# Designing a minibinder for a Bacillus infantis ArpU regulator

Oily side chains gain from being buried, while charged and polar ones need water or a partner. The binding site on this ArpU family transcriptional regulator from Bacillus infantis mixes both kinds, so a binder has to cover leucines and valines without stranding their polar neighbors.

Target sequence: MVFVDNKRLSSVISELLKQYKALKVYLDNKRELEEKGLPRLFPTVADRHELKQLQFTQINRAIESLDPLERQIIDQKFLNPIKEKDLSIYSSMGINKDKYYKFKGQALNKIAIVLNLI

Starting 90-residue binder: MSSSSSESEFDKAIKKIASLFLDIFDVPPSMSLEQKEFFLELKIKSLKRQIKFFKENGLDYSFILKQLKERKKELREVLREKKKKKKKKQ

Structure prediction before any mutation:
Amino acid sequence: MVFVDNKRLSSVISELLKQYKALKVYLDNKRELEEKGLPRLFPTVADRHELKQLQFTQINRAIESLDPLERQIIDQKFLNPIKEKDLSIYSSMGINKDKYYKFKGQALNKIAIVLNLI
Amino acid sequence: MSSSSSESEFDKAIKKIASLFLDIFDVPPSMSLEQKEFFLELKIKSLKRQIKFFKENGLDYSFILKQLKERKKELREVLREKKKKKKKKQ
């Protein structure tokens, strides 16, 4: 097992998941414009569209690879628009503190591995 | 293209596979200097592992070396900026 500072890893993954949420909005907006037949407003943005699509897809695959409990933790802690404390999350999930942090750490490590960070 | 005769279909397939190891994530602008430093340290370690893997398997790793050079440059700039910020607090 590759050791990673869970607090620092959580912080970095949180920022990458913010980028993931923004990428989804960007891609949804672009798809809507294309479906309505509207021209691209910024032609040079097209060069970065495929990169943004790849970035979104890679993070999305990392999230989809998680076990159900891991996925629930990632959804509630990192993808939820409302920022929640860990205590509130594991209490609402009905699991103890040790199990919550074990699965949170596993989820963060899996995401980091898929993204070639560790 | 006449130069393509020097590059086999195997070489093209290897380059395509290698593109899956491209470092595609820029440092998010919202990261603090502490987050950027840690993120870049992780990237540099990963790139070094990839270089070792490619080298051990006789594969061209020059594209990874370019990525490593750029990430090391970014880390040096982050460290320089951290030093400036520490001096201003003193």

All structures and binding outcomes here were computed, not measured.

In the starting model, binder Ile24 and Phe25 lay against the target helix around Gln55, while binder Met31, Phe38 and Phe39 gathered around target Val12. Each design made substitutions in the incumbent, the best binder so far, and these were carried forward only if it took the lead.

1. Phe25 to Met and Phe39 to Leu gave predicted binding about equivalent to the incumbent's. Met25 kept target Gln55 and Ile59 but lost Leu115, and Leu39 kept target Val12 and Leu117 but lost Leu16. A new hydrogen bond from binder Asp26 to target Gln55 may have offset the thinner packing. The starting design stayed.

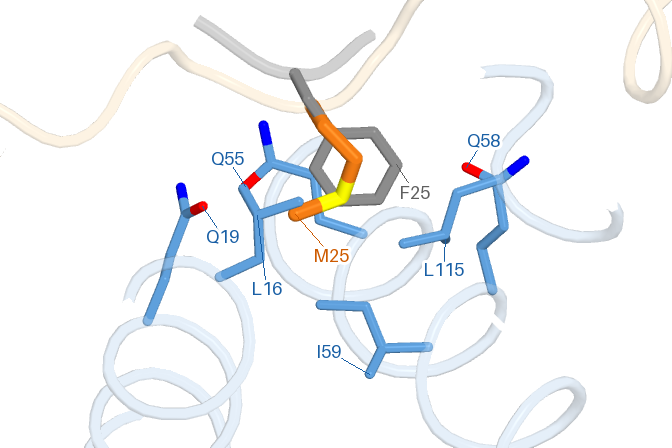
Binder Phe25 (gray) to Met (orange), with target residues including Gln55, Ile59 and Leu115 in blue. In every panel, a dashed line is a polar contact in that particular model; only those that persist from model to model count as bonds in the text.

2. With Glu41 to Gln, Ser46 to Thr and Gln50 to Leu, affinity was estimated to be far lower than the incumbent's. Ser46 had hydrogen-bonded to the backbone of target Asn116, which Gln50 grazed, while Glu41 had no regular partner. The variant could not be placed reliably, so disruption near target Asn116 was only a possible cause.

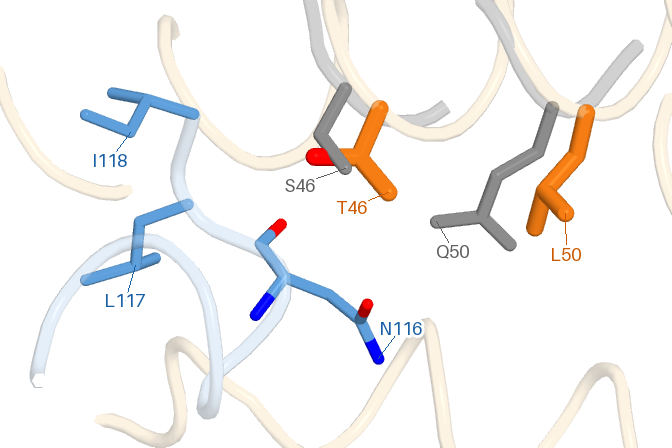
Ser46 to Thr and Gln50 to Leu, overlaid on the earlier pose beside target Asn116, Leu117 and Ile118.

3. Once the binder acquired Phe38 to Tyr and Gln50 to Arg, the complex was predicted to be more stable. Tyr38 kept target Arg8 and Leu9 but gave up Val4 and Val12, and Arg50 only brushed target Asn116, as glutamine had. These contacts did not explain the gain. Both substitutions entered the incumbent.

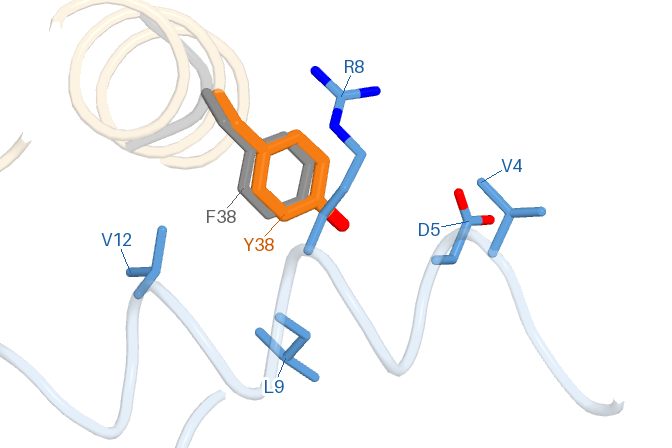
Phe38 to Tyr near target Val4, Arg8, Leu9 and Val12.

4. With Ile17 to Gln, Phe21 to Gln and Tyr38 back to Phe, the binder's modelled hold was stronger. Gln17 reached target Gln58 and Val114, where isoleucine had made no lasting contact, and position 21 lost a faint touch on target Asn116. Phe38 met target Phe3, Arg8 and Val12, leaving Leu9. Binder Glu9 also settled against target Ser65, and binder Phe10 against target Lys110 and Ile113, suggesting that engaging the binder's first helix helped. This became the incumbent.

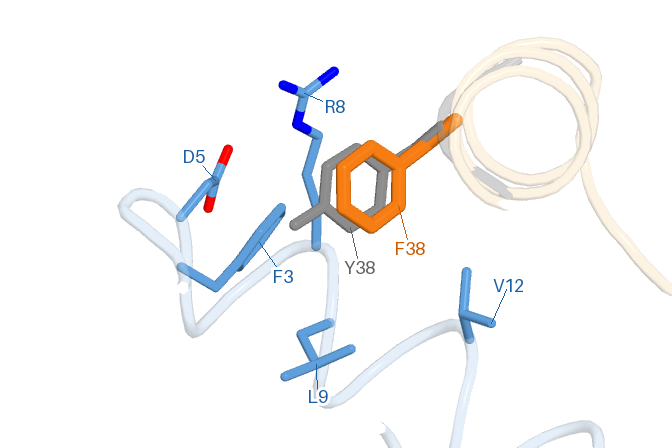
Tyr38 to Phe beside target Phe3, Arg8, Leu9 and Val12.

5. Ile24 to Thr, Phe39 to Asn and Arg49 to His were predicted to be very harmful to binding. Ile24 had nestled among target Leu51, Leu54, Gln55 and Gln58, Phe39 had covered target Val12, Leu16 and Leu117, and Arg49 had leaned on target Ile118. No dependable pose emerged. Smaller, polar replacements at 24 and 39 probably suited those oily patches poorly.

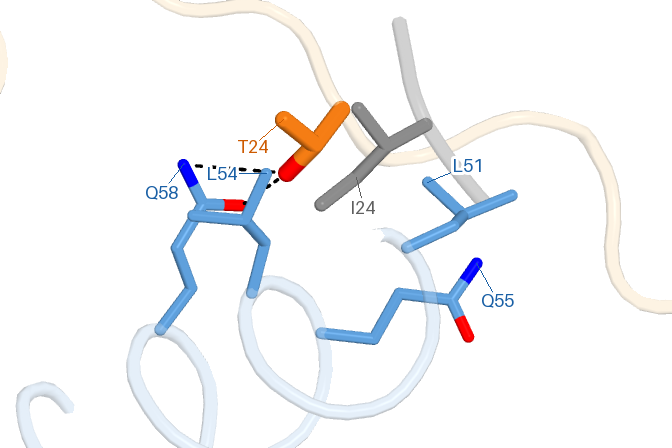
Ile24 to Thr with target Leu51, Leu54, Gln55 and Gln58.

6. Phe10 to His, Gln17 to Leu and Phe38 to Leu made a much weaker predicted binder. His10 let go of target Lys110, Ile113 and Val114, Leu17 of target Gln58 and Val114, and Leu38 of target Phe3. Binder Lys43 gained contacts with target Leu115 and Leu117, apparently too little to make up for a loosened first helix.

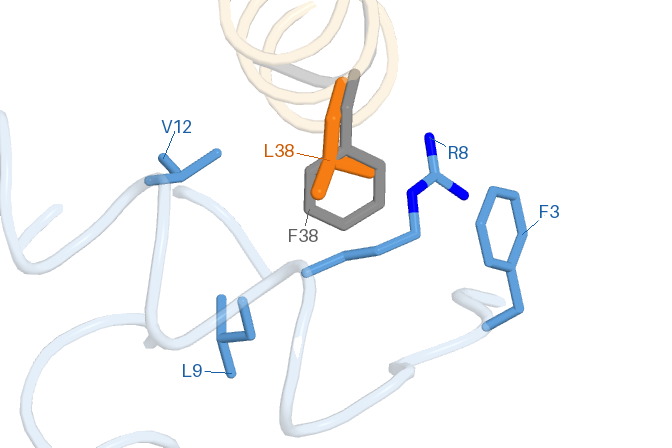
Phe38 to Leu next to target Phe3, Arg8, Leu9 and Val12.

7. Against the incumbent, Gln21 to Val, Phe38 to Trp and Arg49 to Lys came out far weaker in the prediction. Gln21 had been free of the target, whereas Phe38 had fitted against target Phe3, Arg8 and Val12, and Arg49 against target Ile118. Tryptophan may have been too bulky, but the new arrangement was too uncertain to tell.

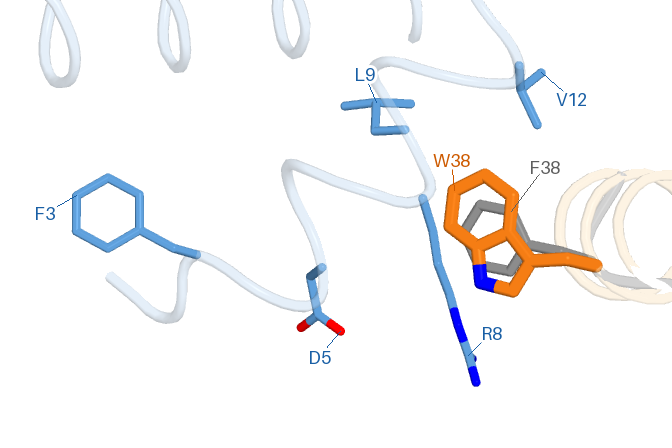
Phe38 to Trp near target Phe3, Arg8 and Val12.

8. For Gln17 to Tyr with Phe38 to Tyr, estimated affinity fell below the incumbent's. Tyr17 lost target Gln58 and Val114, and binder Glu9 and Phe10 shed contacts too. Tyr38 traded target Phe3 for Leu9, and binder Glu41 formed a salt bridge with target Arg8. Since Tyr38 had appeared in an earlier improvement, position 17 seemed the likelier cause.

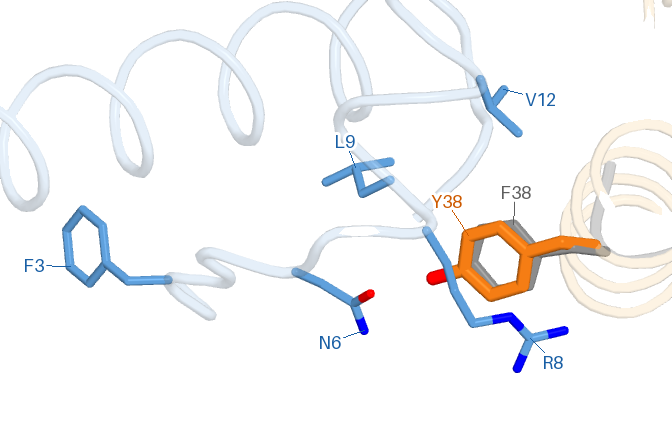
Phe38 to Tyr among target Phe3, Arg8, Leu9 and Val12.

9. Given Ile14 to His, Gln21 to His and Phe38 to Met, the complex was expected to be much less stable. Ile14 had rested on target Ile113 and Phe38 on the patch around target Arg8, while Gln21 had no fixed partner. Poorer hydrophobic packing at both sites was plausible, though the model settled on no clear binding mode.

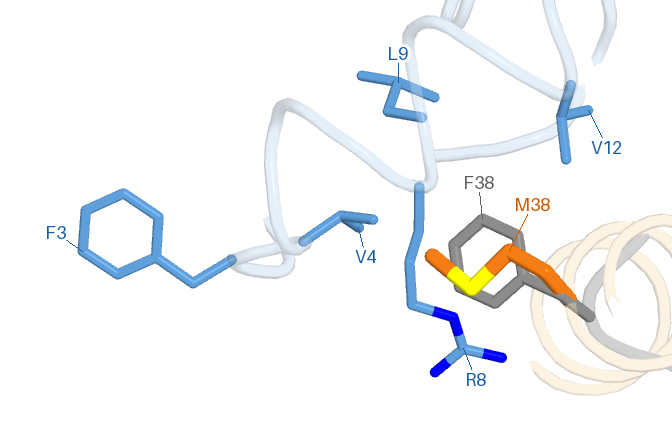
Phe38 to Met with target Phe3, Arg8 and Val12.

10. In the design carrying Leu20 to Ser, Gln21 to Thr and Ser30 to Pro, the predicted hold was far weaker. Leu20 had only skimmed target Gln58 and Gln21 had stayed clear, but Ser30 had hydrogen-bonded to target Glu15. Proline cannot donate such a bond and restricts the backbone, which may have mattered. There was no trustworthy pose to check.

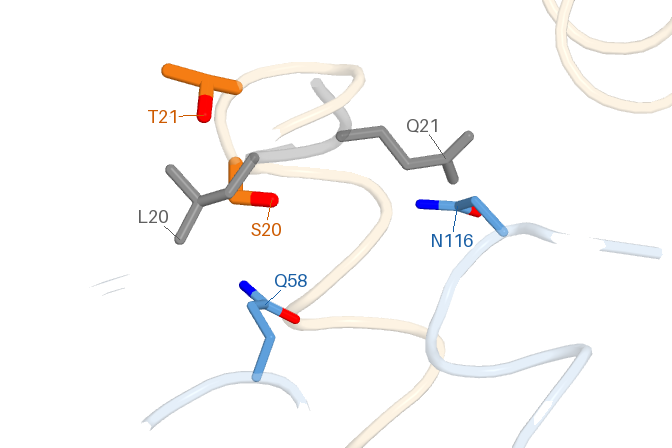
Leu20 to Ser and Gln21 to Thr near target Gln58 and Asn116.

11. Leu22 to Asn, Val27 to Ala and Lys82 to Ile were computed to benefit binding. None of these positions, in the loop and third helix, consistently touched the target before or after. Binder Pro28 gained target Glu15 and binder Lys43 gained target Leu117, so the effect was presumably indirect, perhaps through loop shape. All three were carried forward.

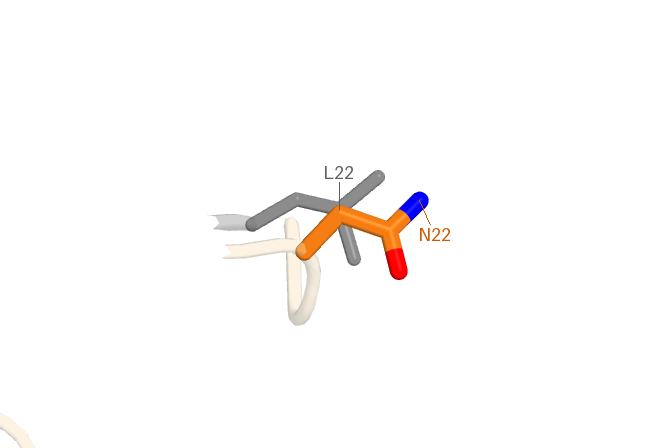
Leu22 to Asn, with no target residue near enough to draw.

12. Glu9 to Gly, Gln35 to His and Glu41 to Ala yielded a weaker binder in the model. Gly9 hardly reached target Ser65, where glutamate had packed, and Ala41 lost a marginal contact with target Arg8. His35 lay against target Ser11 without glutamine's hydrogen bond. That missing bond and glycine's tendency to loosen helices could both have contributed.

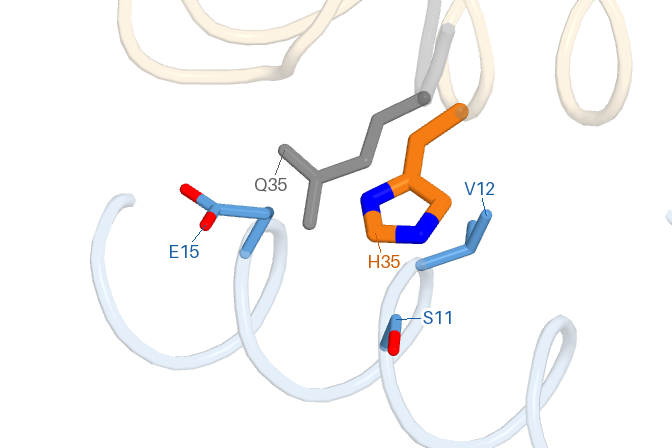
Gln35 to His beside target Ser11, Val12 and Glu15.

13. Phe10 to Tyr, Ala13 to Glu and Ile24 to Val gave weaker predicted binding than the incumbent. Tyr10 left target Ser65, Lys110, Ile113 and Val114. Glu13 lost alanine's contacts with target Arg61 and Val114, despite a charge that could pair with arginine, suggesting little room there. The shorter Val24 kept its backbone hydrogen bond to target Gln55 but no longer reached Gln58.

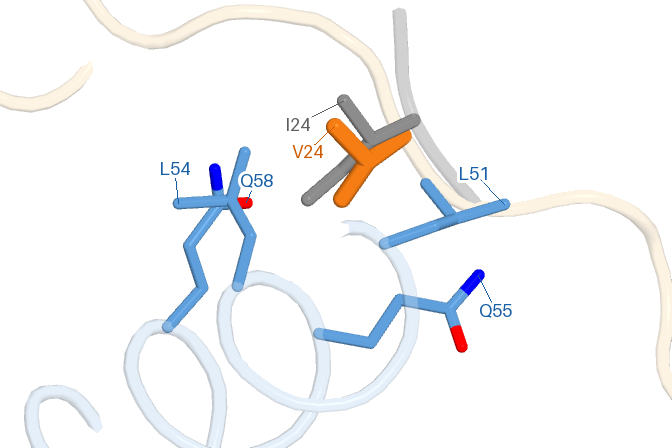
Ile24 to Val against target Leu51, Leu54, Gln55 and Gln58.

14. With Phe10 to Gly and Lys16 to Arg, affinity was estimated to be close to the incumbent's. Gly10 lost the patch around target Ile113, and the pose shifted. Lys16 had sat near the like-charged target Arg61, while Arg16 stayed off the target. Reduced repulsion, plus new contacts from binder Met31 and Lys43, may have balanced the lost packing. The incumbent remained.

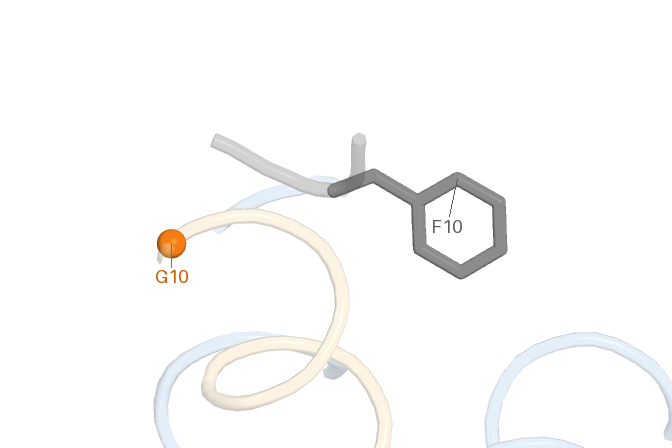
Phe10 to Gly, with the old binder overlaid on the new pose and no target residue within drawing range.

15. After Ala13 to Ile, Gln17 to Ile and Phe25 to Leu, the modelled complex was less stable. Ile13 lost target Arg61 and Val114, and Leu25 lost target Gln58. Gln17 had hydrogen-bonded to target Gln58, Arg61 and the Val114 backbone, which isoleucine's side chain cannot do. A poorer fit of the first helix seemed likely.

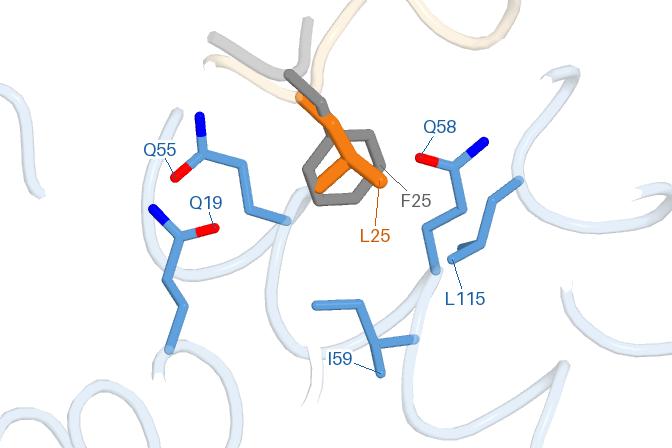
Phe25 to Leu near target Gln55, Gln58, Ile59 and Leu115.

16. With Lys16 to Leu, Glu34 to Asp and Leu65 to Glu, the binder's predicted grip was stronger. Binder Leu16 packed against target Leu54 and Gln58, where lysine had put a positive charge beside target Arg61. Position 34 still just grazed target Arg8, and position 65 stayed off the interface. Binder Glu9 and Lys12 now met target Arg61. Exchanging repulsion for packing was a plausible reason, though it was not isolated. This became the incumbent.

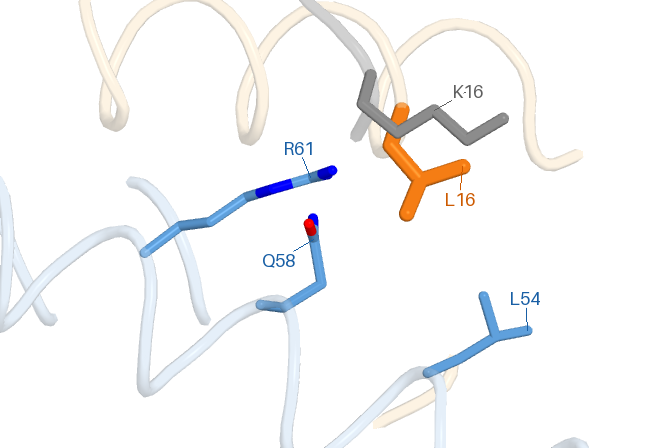
Lys16 to Leu, with the old binder overlaid on the new pose by target Leu54, Gln58 and Arg61.

17. Ser5 to Glu, Asp23 to Glu and Lys88 to Arg were predicted to harm binding badly. Positions 5 and 88 had no stable contacts either way. Asp23 had packed against and hydrogen-bonded to target Asn116, and the longer Glu23 did neither, hinting that length mattered. Binder Ser46 and Arg50 bonded to that asparagine instead, but binder Glu9 and Phe10 lost contacts.

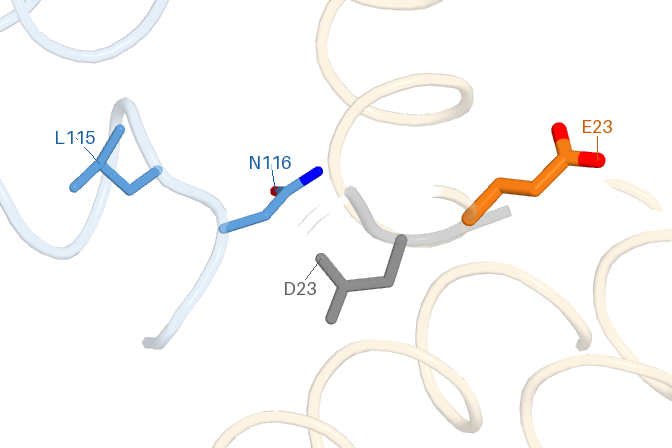
Asp23 to Glu beside target Leu115 and Asn116.

18. Ala13 to Ile, Asp26 to Glu and Phe38 to Leu produced a far weaker predicted binder. Ile13 lost alanine's backbone hydrogen bond to target Gln58 and its packing with target Arg61 and Val114, again suggesting a tight space. Leu38 dropped target Leu9, while position 26 remained at the fringe of target Leu16 and Gln19.

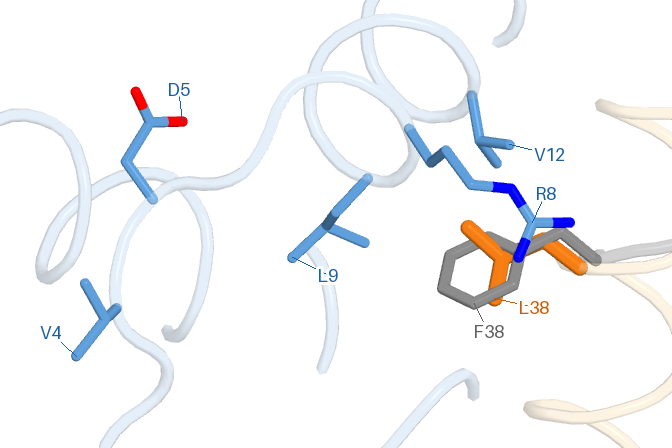
Phe38 to Leu with target Arg8, Leu9 and Val12.

Design 16 was the best overall, with a confidently modelled interface and far better predicted binding than the start. It carried Lys16 to Leu, Ile17 to Gln, Phe21 to Gln, Leu22 to Asn, Val27 to Ala, Glu34 to Asp, Gln50 to Arg, Leu65 to Glu and Lys82 to Ile.

Final sequence: MSSSSSESEFDKAIKLQASLQNDIFDAPPSMSLDQKEFFLELKIKSLKRRIKFFKENGLDYSFIEKQLKERKKELREVLREIKKKKKKKQ

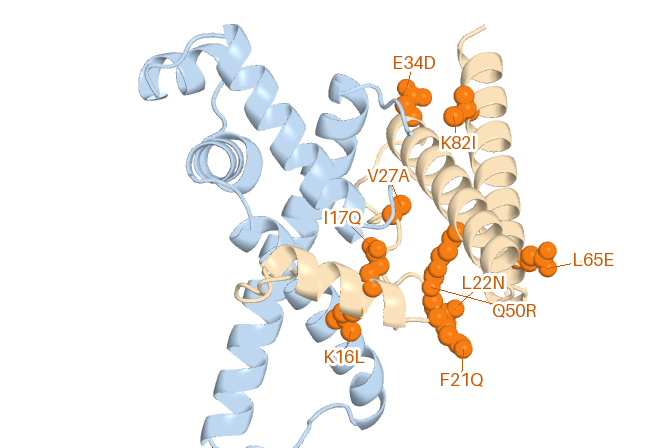
The final complex, with the target pale blue, the binder pale orange and side chains that differ from the start as orange spheres.

Because substitutions always came in groups, the preferences of single positions remained inferences. The predictions favored hydrophobic side chains across the binder's loop and second helix: Ile24 and Phe25 around target Leu54 and Ile59, and Met31, Phe38, Phe39 and Leu42 across target Val12 and Leu117. Met25 with Leu39 was tolerated. Hydrogen-bonding side chains bordered this packing, with binder Asp23, Ser30, Gln35 and Lys43 meeting target Asn116, Glu15, Ser11 and the Leu115 backbone, respectively.

On the binder's first helix, the predictions favored a small Ala13, an uncharged Leu16, an acidic Glu9 paired with target Arg61, and a Gln17 amide bonding to target Asn116 and the Ile113 and Val114 backbone. Binder Phe10 covered target Ile113, although one shifted pose managed without it.

They disfavored designs with larger residues at binder position 13, a replacement for Gln17, polar residues at 24 and 39, glutamate at 23, proline at 30, or anything tried at 38 other than phenylalanine or tyrosine.